# Nanobody mutants against the phage gp6-like head-tail connector protein

The target is the phage gp6-like head-tail connector protein: MITLERAKLQCRVDHDDEDVLFLEWIAQADEEIAIDIDRKIISNESERTSETDIVDCKKLDNARLVFIEYKYSRSLEGKPQAYWDILQPIREMGV

The starting nanobody, numbered sequentially along its chain, is: QVQLQESGGGLVQPGGSLRLSCAASGFTFSNAEMSWVRQAPGEGREWVSDISASGRYKYYADSVKGRFTIARDNVKNTLYLLMDSLKSDDTAVYYCARDSYDPSTGKLIVYWGQGTQVTVSS

In silico complex, binder last:
């Protein structure tokens, strides 16, 4: 999970004017990553309901940070290759 | 084949309103973040607005915030841009866009529609 302060640090932001936007990007990143890997993200092993569930981890945090930076930059080229490179090894087949 | 087709543009007076639509096919629309992008004559493309796959998260460029509303209908596979309080600076061709990752080539491809012209003049 990514904190507001860590997300702002990733984008080199040192003010609070966009805090609501950063919080929304953090939440959207979780939604988008789960779609893109076709797996449910769980907080710990006791929440597991499927073999394909993935426990939240630093690799997912790296994908969140890349996603947030992409949202901040307003890139017209879509989610960057670095995002997909992080997620490719953990995606379920079929997507 | 991914297809995006914008409509609803036209000529309006300053202060007027328009609703743009983008009909989408060839992909699972409900899984995709969608964007509106515009290009004024002689300018580069400018990001206008994004909407998350679920429609829960909506974002706007500062230049349109409070005047434009992005929306999606995941049943009809349609993206919308509701534009109010139009200004001459809003004159542009408006495109809907989505990205797609192609695992066979390892490349991202951004898909664009043909665009719809919005002209704001007195």
């Amino acid at each position: 999970m990514i904190t507001l302060e860590r997300a702002k640090l990733q984008c080199r932001v040192d003010h609070d004017d966009e805090d609501v936007l950063f919080l929304e990007w953090i939440a959207q990143a979780d939604e988008e990553i789960a779609i893109d890997i076709d797996r449910k993200i769980i907080s710990n092993e006791s929440e597991r309901t499927s073999e394909t569930d993935i426990v939240d981890c630093k690799k997912l945090d790296n994908a969140r940070l890349v996603f947030i930076e992409y949202k901040y930059s307003r890139s017209l080229e879509g989610k960057p290759q670095a995002y997909w490179d992080i997620l490719q090894p953990i995606r379920e087949m079929g997507v | 084949q991914v297809q995006l087709q914008e409509s609803g543009g036209g000529l309006v007076q300053p202060g007027g309103s328009l609703r743009l639509s983008c009909a989408a096919s060839g992909f699972t629309f409900s899984n995709a973040e969608m964007s509106w992008v515009r290009q004024a004559p002689g300018e580069g493309r400018e990001w206008v607005s994004d909407i998350s796959a679920s429609g829960r998260y909506k974002y706007y460029a500062d230049s349109v915030k409070g005047r434009f509303t992005i929306a999606r209908d995941n049943v009809k596979n349609t993206l919308y841009l509701l534009m109010d309080s139009l200004k001459s600076d809003d004159t542009a061709v408006y495109y809907c866009a989505r990205d797609s990752y192609d695992p066979s080539t390892g490349k991202l491809i951004v898909y664009w529609g043909q665009g719809t012209q919005v002209t704001v003049s007195s």

Every structure here, and every verdict on whether an edit strengthens, weakens or preserves binding, is computed rather than measured.

Mutant 1. We begin with K107S in the nanobody's CDR3, which is expected to bind about as well as the starting design. Lys107 only grazes the target's Gln81, and serine makes no lasting contact, so this side chain seems to contribute little. Elsewhere, the binder's Arg56 gains a salt bridge to target Glu31. The starting design remains the running best.

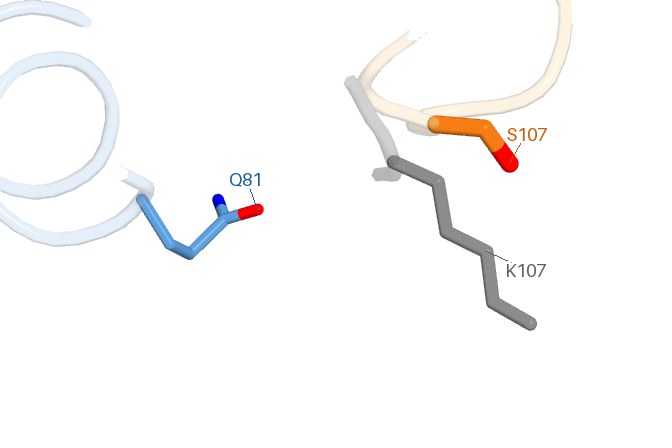
K107S beside target Gln81, with the old side chain in gray, the new one in orange and the target residue in blue. Only one of the repeated predictions is pictured each time, with dashes for its possible hydrogen bonds; the text goes by what most predictions agree on, which may be fewer bonds.

Mutant 2. D99E/G106S, both in CDR3, is expected to be a much weaker binder. In the running best, Asp99 rests against the target's Gly78 and hydrogen-bonds to the backbone of Lys79, while the Gly106 backbone hydrogen-bonds to target Gln81. The mutant cannot be placed reliably on the target, and we cannot tell which edit is responsible.

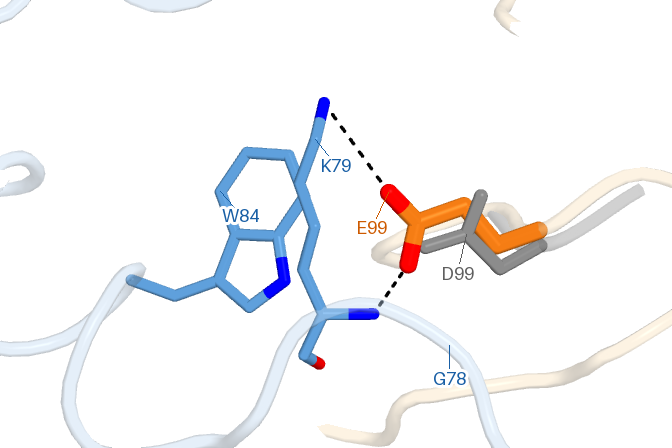
The D99E edit with target Gly78, Lys79 and Trp84.

Mutant 3. With S54K in CDR2, we expect a far weaker binder. Ser54 hydrogen-bonds to Glu31 on a target helix. Lysine might seem a natural partner for that acid, yet no dependable bound structure emerges. The position may need a short side chain more than a complementary charge.

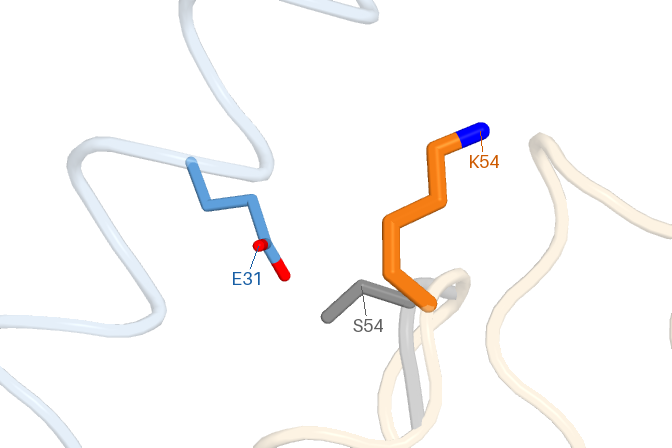
S54K, overlaid on the earlier design's pose, near target Glu31.

Mutant 4. Y57R, also in CDR2, gives a much weaker predicted binder. Tyr57 lies across the target's Glu24, Ala27 and Gln28, and with arginine there the binding mode becomes uncertain. A flexible, charged chain probably cannot cover this helical surface as a broad ring does, even with an acid nearby.

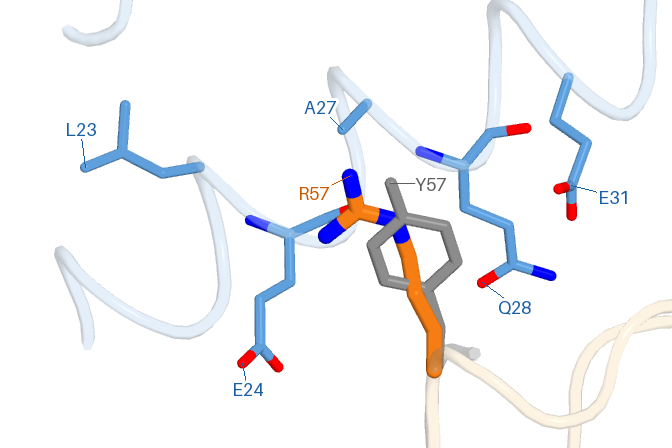
Y57R, overlaid on the earlier design's pose, with target Glu24, Ala27, Gln28 and Glu31.

Mutant 5. In CDR1, E33M is expected to make a weaker binder. Glu33 forms a salt bridge with the target's Lys71 and hydrogen bonds with its Gln28 and Tyr70. The mutant's placement is too uncertain to inspect, but methionine has no carboxylate, so losing those polar links is a likely cause.

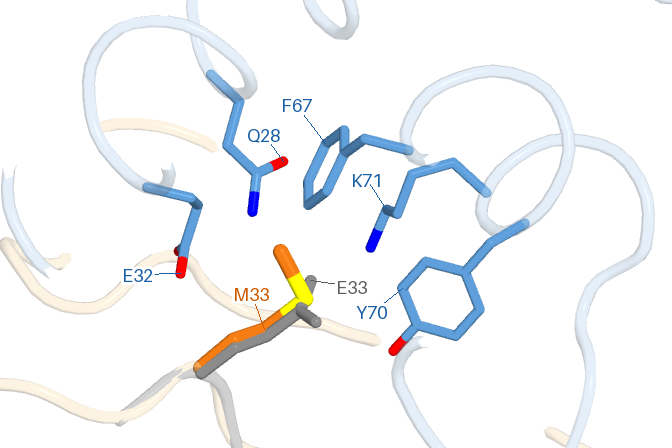
E33M, overlaid on the earlier design's pose, among target Gln28, Glu32, Tyr70 and Lys71.

Mutant 6. For D99Y, the expectation is a far weaker binder. A bulky ring replaces the small CDR3 aspartate that meets the target loop at Gly78 and Lys79, and no trustworthy complex results. Tyrosine presumably cannot reproduce the close hydrogen bond to that loop's backbone.

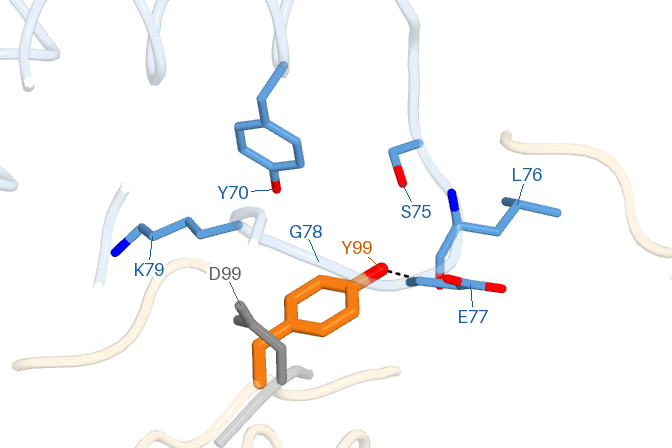
D99Y with target Tyr70 and the stretch from Ser75 to Lys79.

Mutant 7. N31R, in CDR1, is expected to be a stronger binder. Asn31 simply leans on the target's Ile35. Arginine keeps that contact, adds a hydrogen bond to the Ile35 backbone and forms a salt bridge with target Asp38. Its length and positive charge appear to bring an acidic loop residue within reach. This mutant becomes the running best.

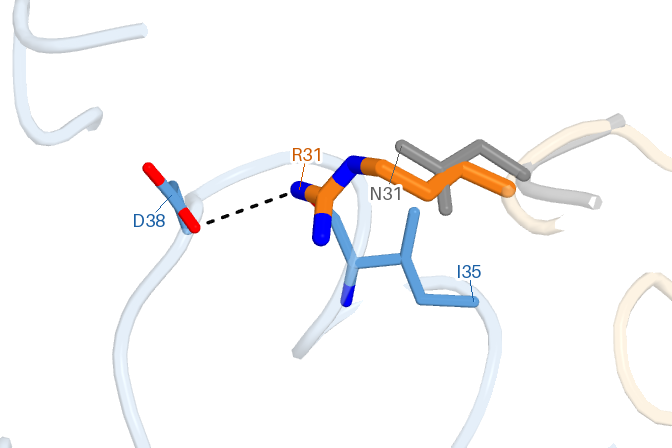
N31R with target Ile35 and Asp38.

Mutant 8. Adding S52A/Y57F in CDR2 yields a stronger predicted binder. Ala52 sits against the target's Gln28, as serine does. Phe57 retains tyrosine's contacts with target Glu24, Ala27 and Gln28, and in this model also touches Glu31. Each edit removes a hydroxyl, which may make close packing easier, though this mutant alone cannot divide the credit. Both are carried forward with N31R.

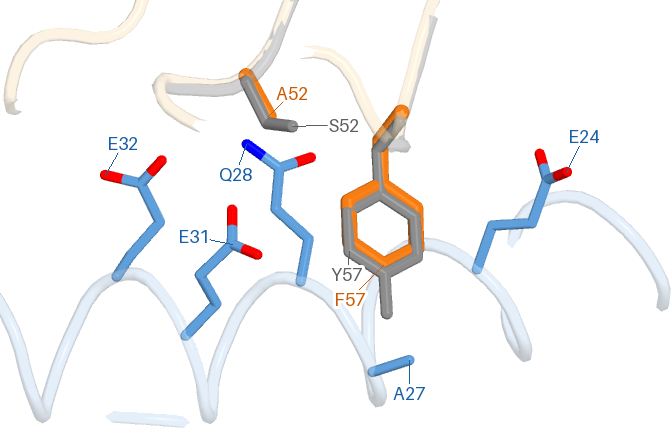
S52A/Y57F with target Glu24, Ala27, Gln28, Glu31 and Glu32.

Mutant 9. A52L is expected to be a much weaker binder than the running best. Ala52 meets the target's Gln28 with only a methyl group for a side chain, and the leucine version finds no convincing fit. The likely reason is too little room between CDR2 and the helix.

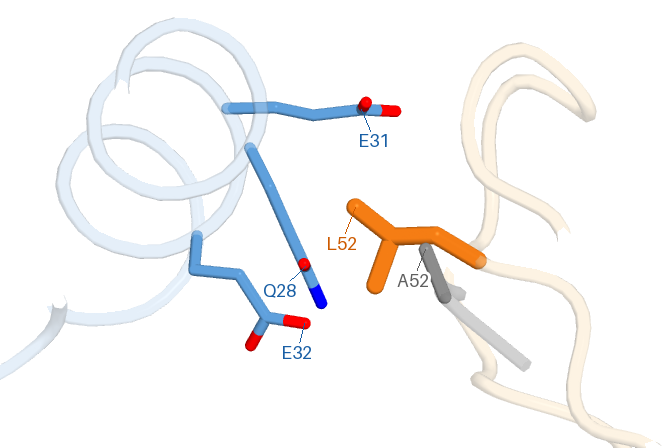
A52L near target Gln28, Glu31 and Glu32.

Mutant 10. A52S restores the original serine and leaves predicted binding essentially unchanged. Either small residue rests on the target's Gln28, so size seems to matter more here than polarity. Because this mutant still carries Phe57, it points to Y57F as the main source of the gain in mutant 8. The running best keeps Ala52.

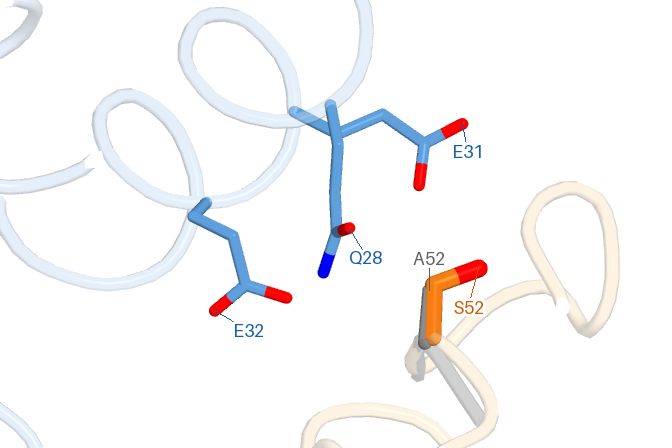
A52S near target Gln28, Glu31 and Glu32.

Mutant 11. From Y101M in CDR3, we expect a weaker binder. Methionine still contacts the target's Trp84, as Tyr101 does, but a thin, flexible chain may make a poorer partner for tryptophan than an aromatic ring. Elsewhere, the binder's Tyr59 loses its contact with target Glu24, which could also contribute.

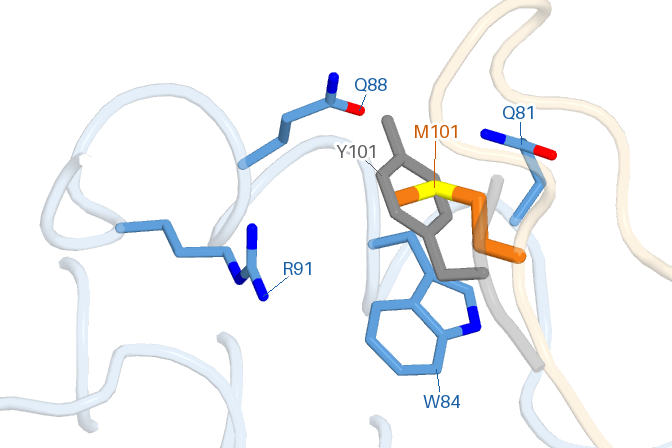
Y101M with target Gln81, Trp84, Gln88 and Arg91.

Mutant 12. R31K/F57V comes out as a far weaker predicted binder. Arg31 engages the target's Ile35 and Asp38, and Phe57 covers the target helix from Glu24 to Glu31. Lysine keeps the charge but has fewer hydrogen-bonding options, while valine gives up the ring. With two edits and no reliable structure, we cannot assign the loss to either.

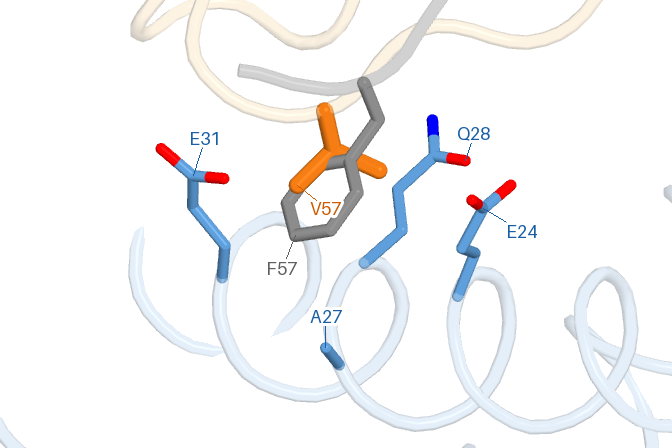
The F57V edit with target Glu24, Ala27, Gln28 and Glu31.

Mutant 13. S54E is expected to produce a much weaker binder. Serine's hydrogen bond to the target's Glu31 disappears, and glutamate finds no stable partner. Repulsion between the two acids may play a part, but lysine also fares badly here, so the shared explanation is probably the loss of a small, well-placed hydroxyl side chain.

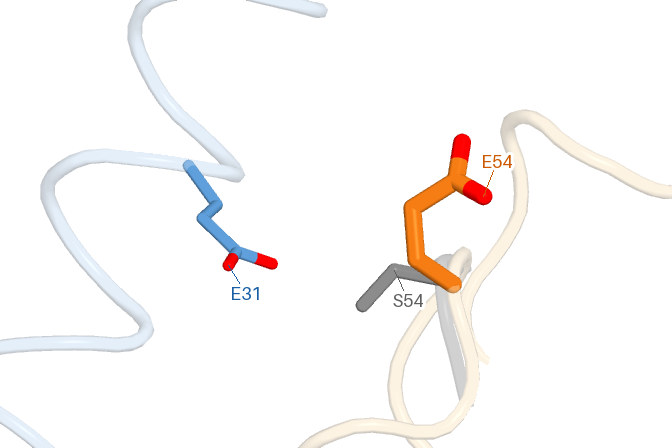
S54E beside target Glu31.

Mutant 14. With F57H, the prediction is a far weaker binder. Phe57 lies against target Glu24, Ala27, Gln28 and Glu31, whereas the histidine mutant has no well-defined position on the target. Alongside the tyrosine and arginine results, this suggests a preference for a six-membered, largely nonpolar ring, which the smaller, more polar histidine cannot supply.

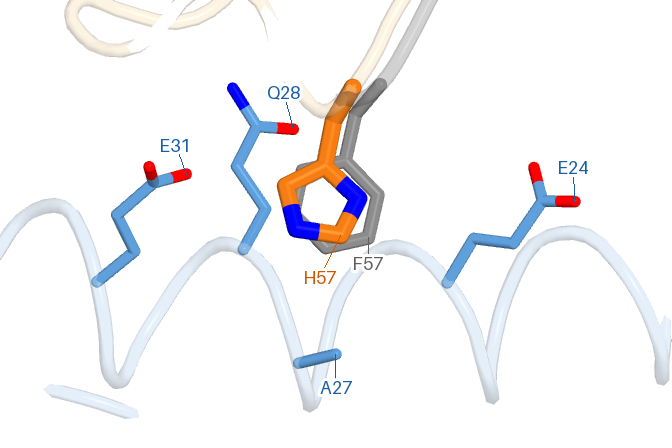
F57H with target Glu24, Ala27, Gln28 and Glu31.

Mutant 15. Back in CDR3, D99F is expected to be a much weaker binder. Phenylalanine spreads over the target's Leu76, Glu77 and Gly78, but gives up aspartate's hydrogen bond to the Lys79 backbone. Other contacts shift too. The binder's Tyr101 and Leu108 pick up target Gln81 and Glu77, respectively, while its Val37, Tyr59 and Leu108 lose target Leu76, Glu24 and Trp84. The added bulk seems to unsettle the interface without replacing the polar anchor.

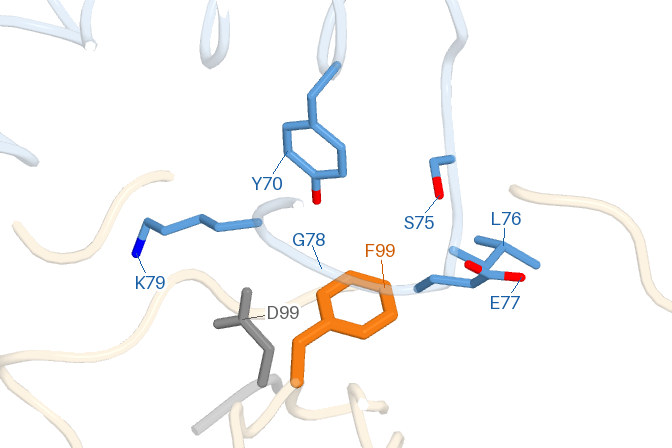
D99F with target Tyr70 and the stretch from Ser75 to Lys79.

Mutant 16. For L108S, also in CDR3, we expect a much stronger binder. In the running best, Leu108 only presses against the target's Trp84. Serine hydrogen-bonds to that tryptophan and to the backbone of target Lys79, and nestles against Gly78. The binder's Tyr101 also gains contact with target Arg91. A small polar side chain apparently satisfies groups that leucine's hydrocarbon cannot. L108S joins the running best.

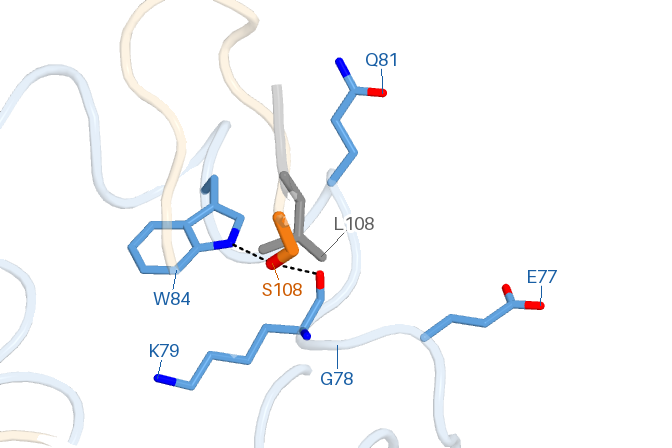
L108S with target Glu77, Gly78, Lys79, Gln81 and Trp84.

Mutant 17. E33N/S54E is expected to be a far weaker binder. Glu33 pairs with the target's Lys71 and Gln28, although it also lies near the like-charged Glu32. Asparagine would ease that repulsion but forfeit the salt bridge, and Glu54 removes the hydroxyl that binds target Glu31. No credible complex emerges. Since S54E is very damaging alone, we learn little about E33N itself.

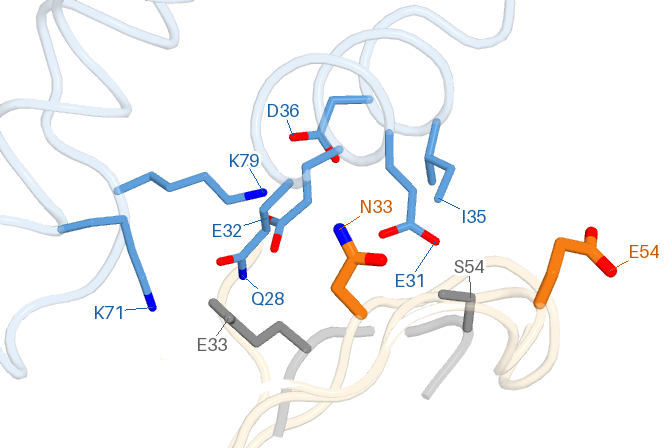
E33N/S54E with target residues including Gln28, Glu31, Glu32 and Lys71.

Mutant 18. R56N/Y101D, spanning CDR2 and CDR3, gives a weaker predicted binder. Arg56 forms a salt bridge with the target's Glu31, which asparagine hardly reaches. Asp101 stays against target Trp84 and turns tyrosine's contact with Arg91 into a salt bridge. That new pairing apparently does not make up for losing the old bridge, the aromatic ring or both, and neither edit is kept.

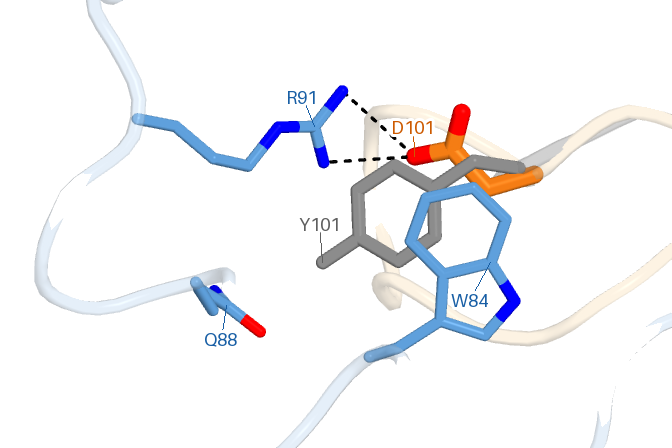
The Y101D edit with target Trp84, Gln88 and Arg91.

The best design overall is mutant 16, which carries N31R/S52A/Y57F/L108S and is expected to be a much stronger binder than the starting nanobody. Its interface is modelled with confidence.

Its sequence is: QVQLQESGGGLVQPGGSLRLSCAASGFTFSRAEMSWVRQAPGEGREWVSDIAASGRFKYYADSVKGRFTIARDNVKNTLYLLMDSLKSDDTAVYYCARDSYDPSTGKSIVYWGQGTQVTVSS

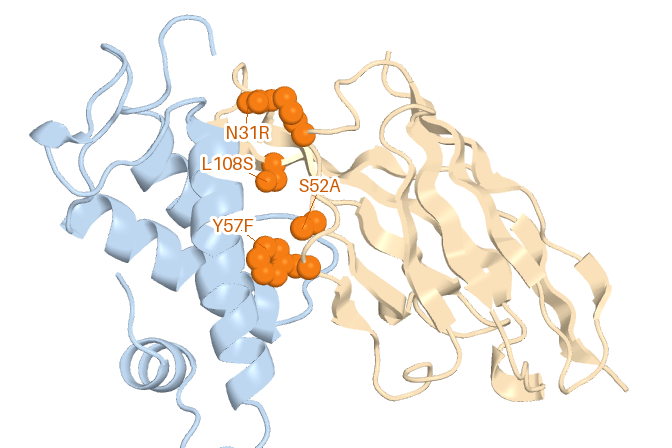
The whole final complex, with the target in pale blue, the binder in pale orange and the side chains that differ from the start as orange spheres.

So what does this target want from a binder? Along its helix from Glu24 to Ile35, the predictions favor phenylalanine at binder position 57, a small residue such as alanine or serine at 52, and serine at 54 to hydrogen-bond with target Glu31. They also favor well-placed charges: arginine at 31 to reach target Asp38, and glutamate at 33 to pair with target Lys71. Arginine at 56 may help through target Glu31, though it is never changed alone.

At the target's Gly78 and Lys79 and the nearby Trp84, the predictions favor short polar side chains that hydrogen-bond to the loop backbone, namely aspartate at binder position 99 and serine at 108, together with tyrosine at 101 against the tryptophan. The binder's Val37, Trp47, Asp50, Tyr59 and Val110 also contact the target in the model, but no mutant tests their preferences.

The predictions argue against bulk at 52 and 99, long charged side chains of either sign at 54, arginine or histidine at 57, and methionine at 33 or 101. An opposite charge nearby is not enough to justify an edit, because the side chain apparently must also suit the space and preserve the contacts already there.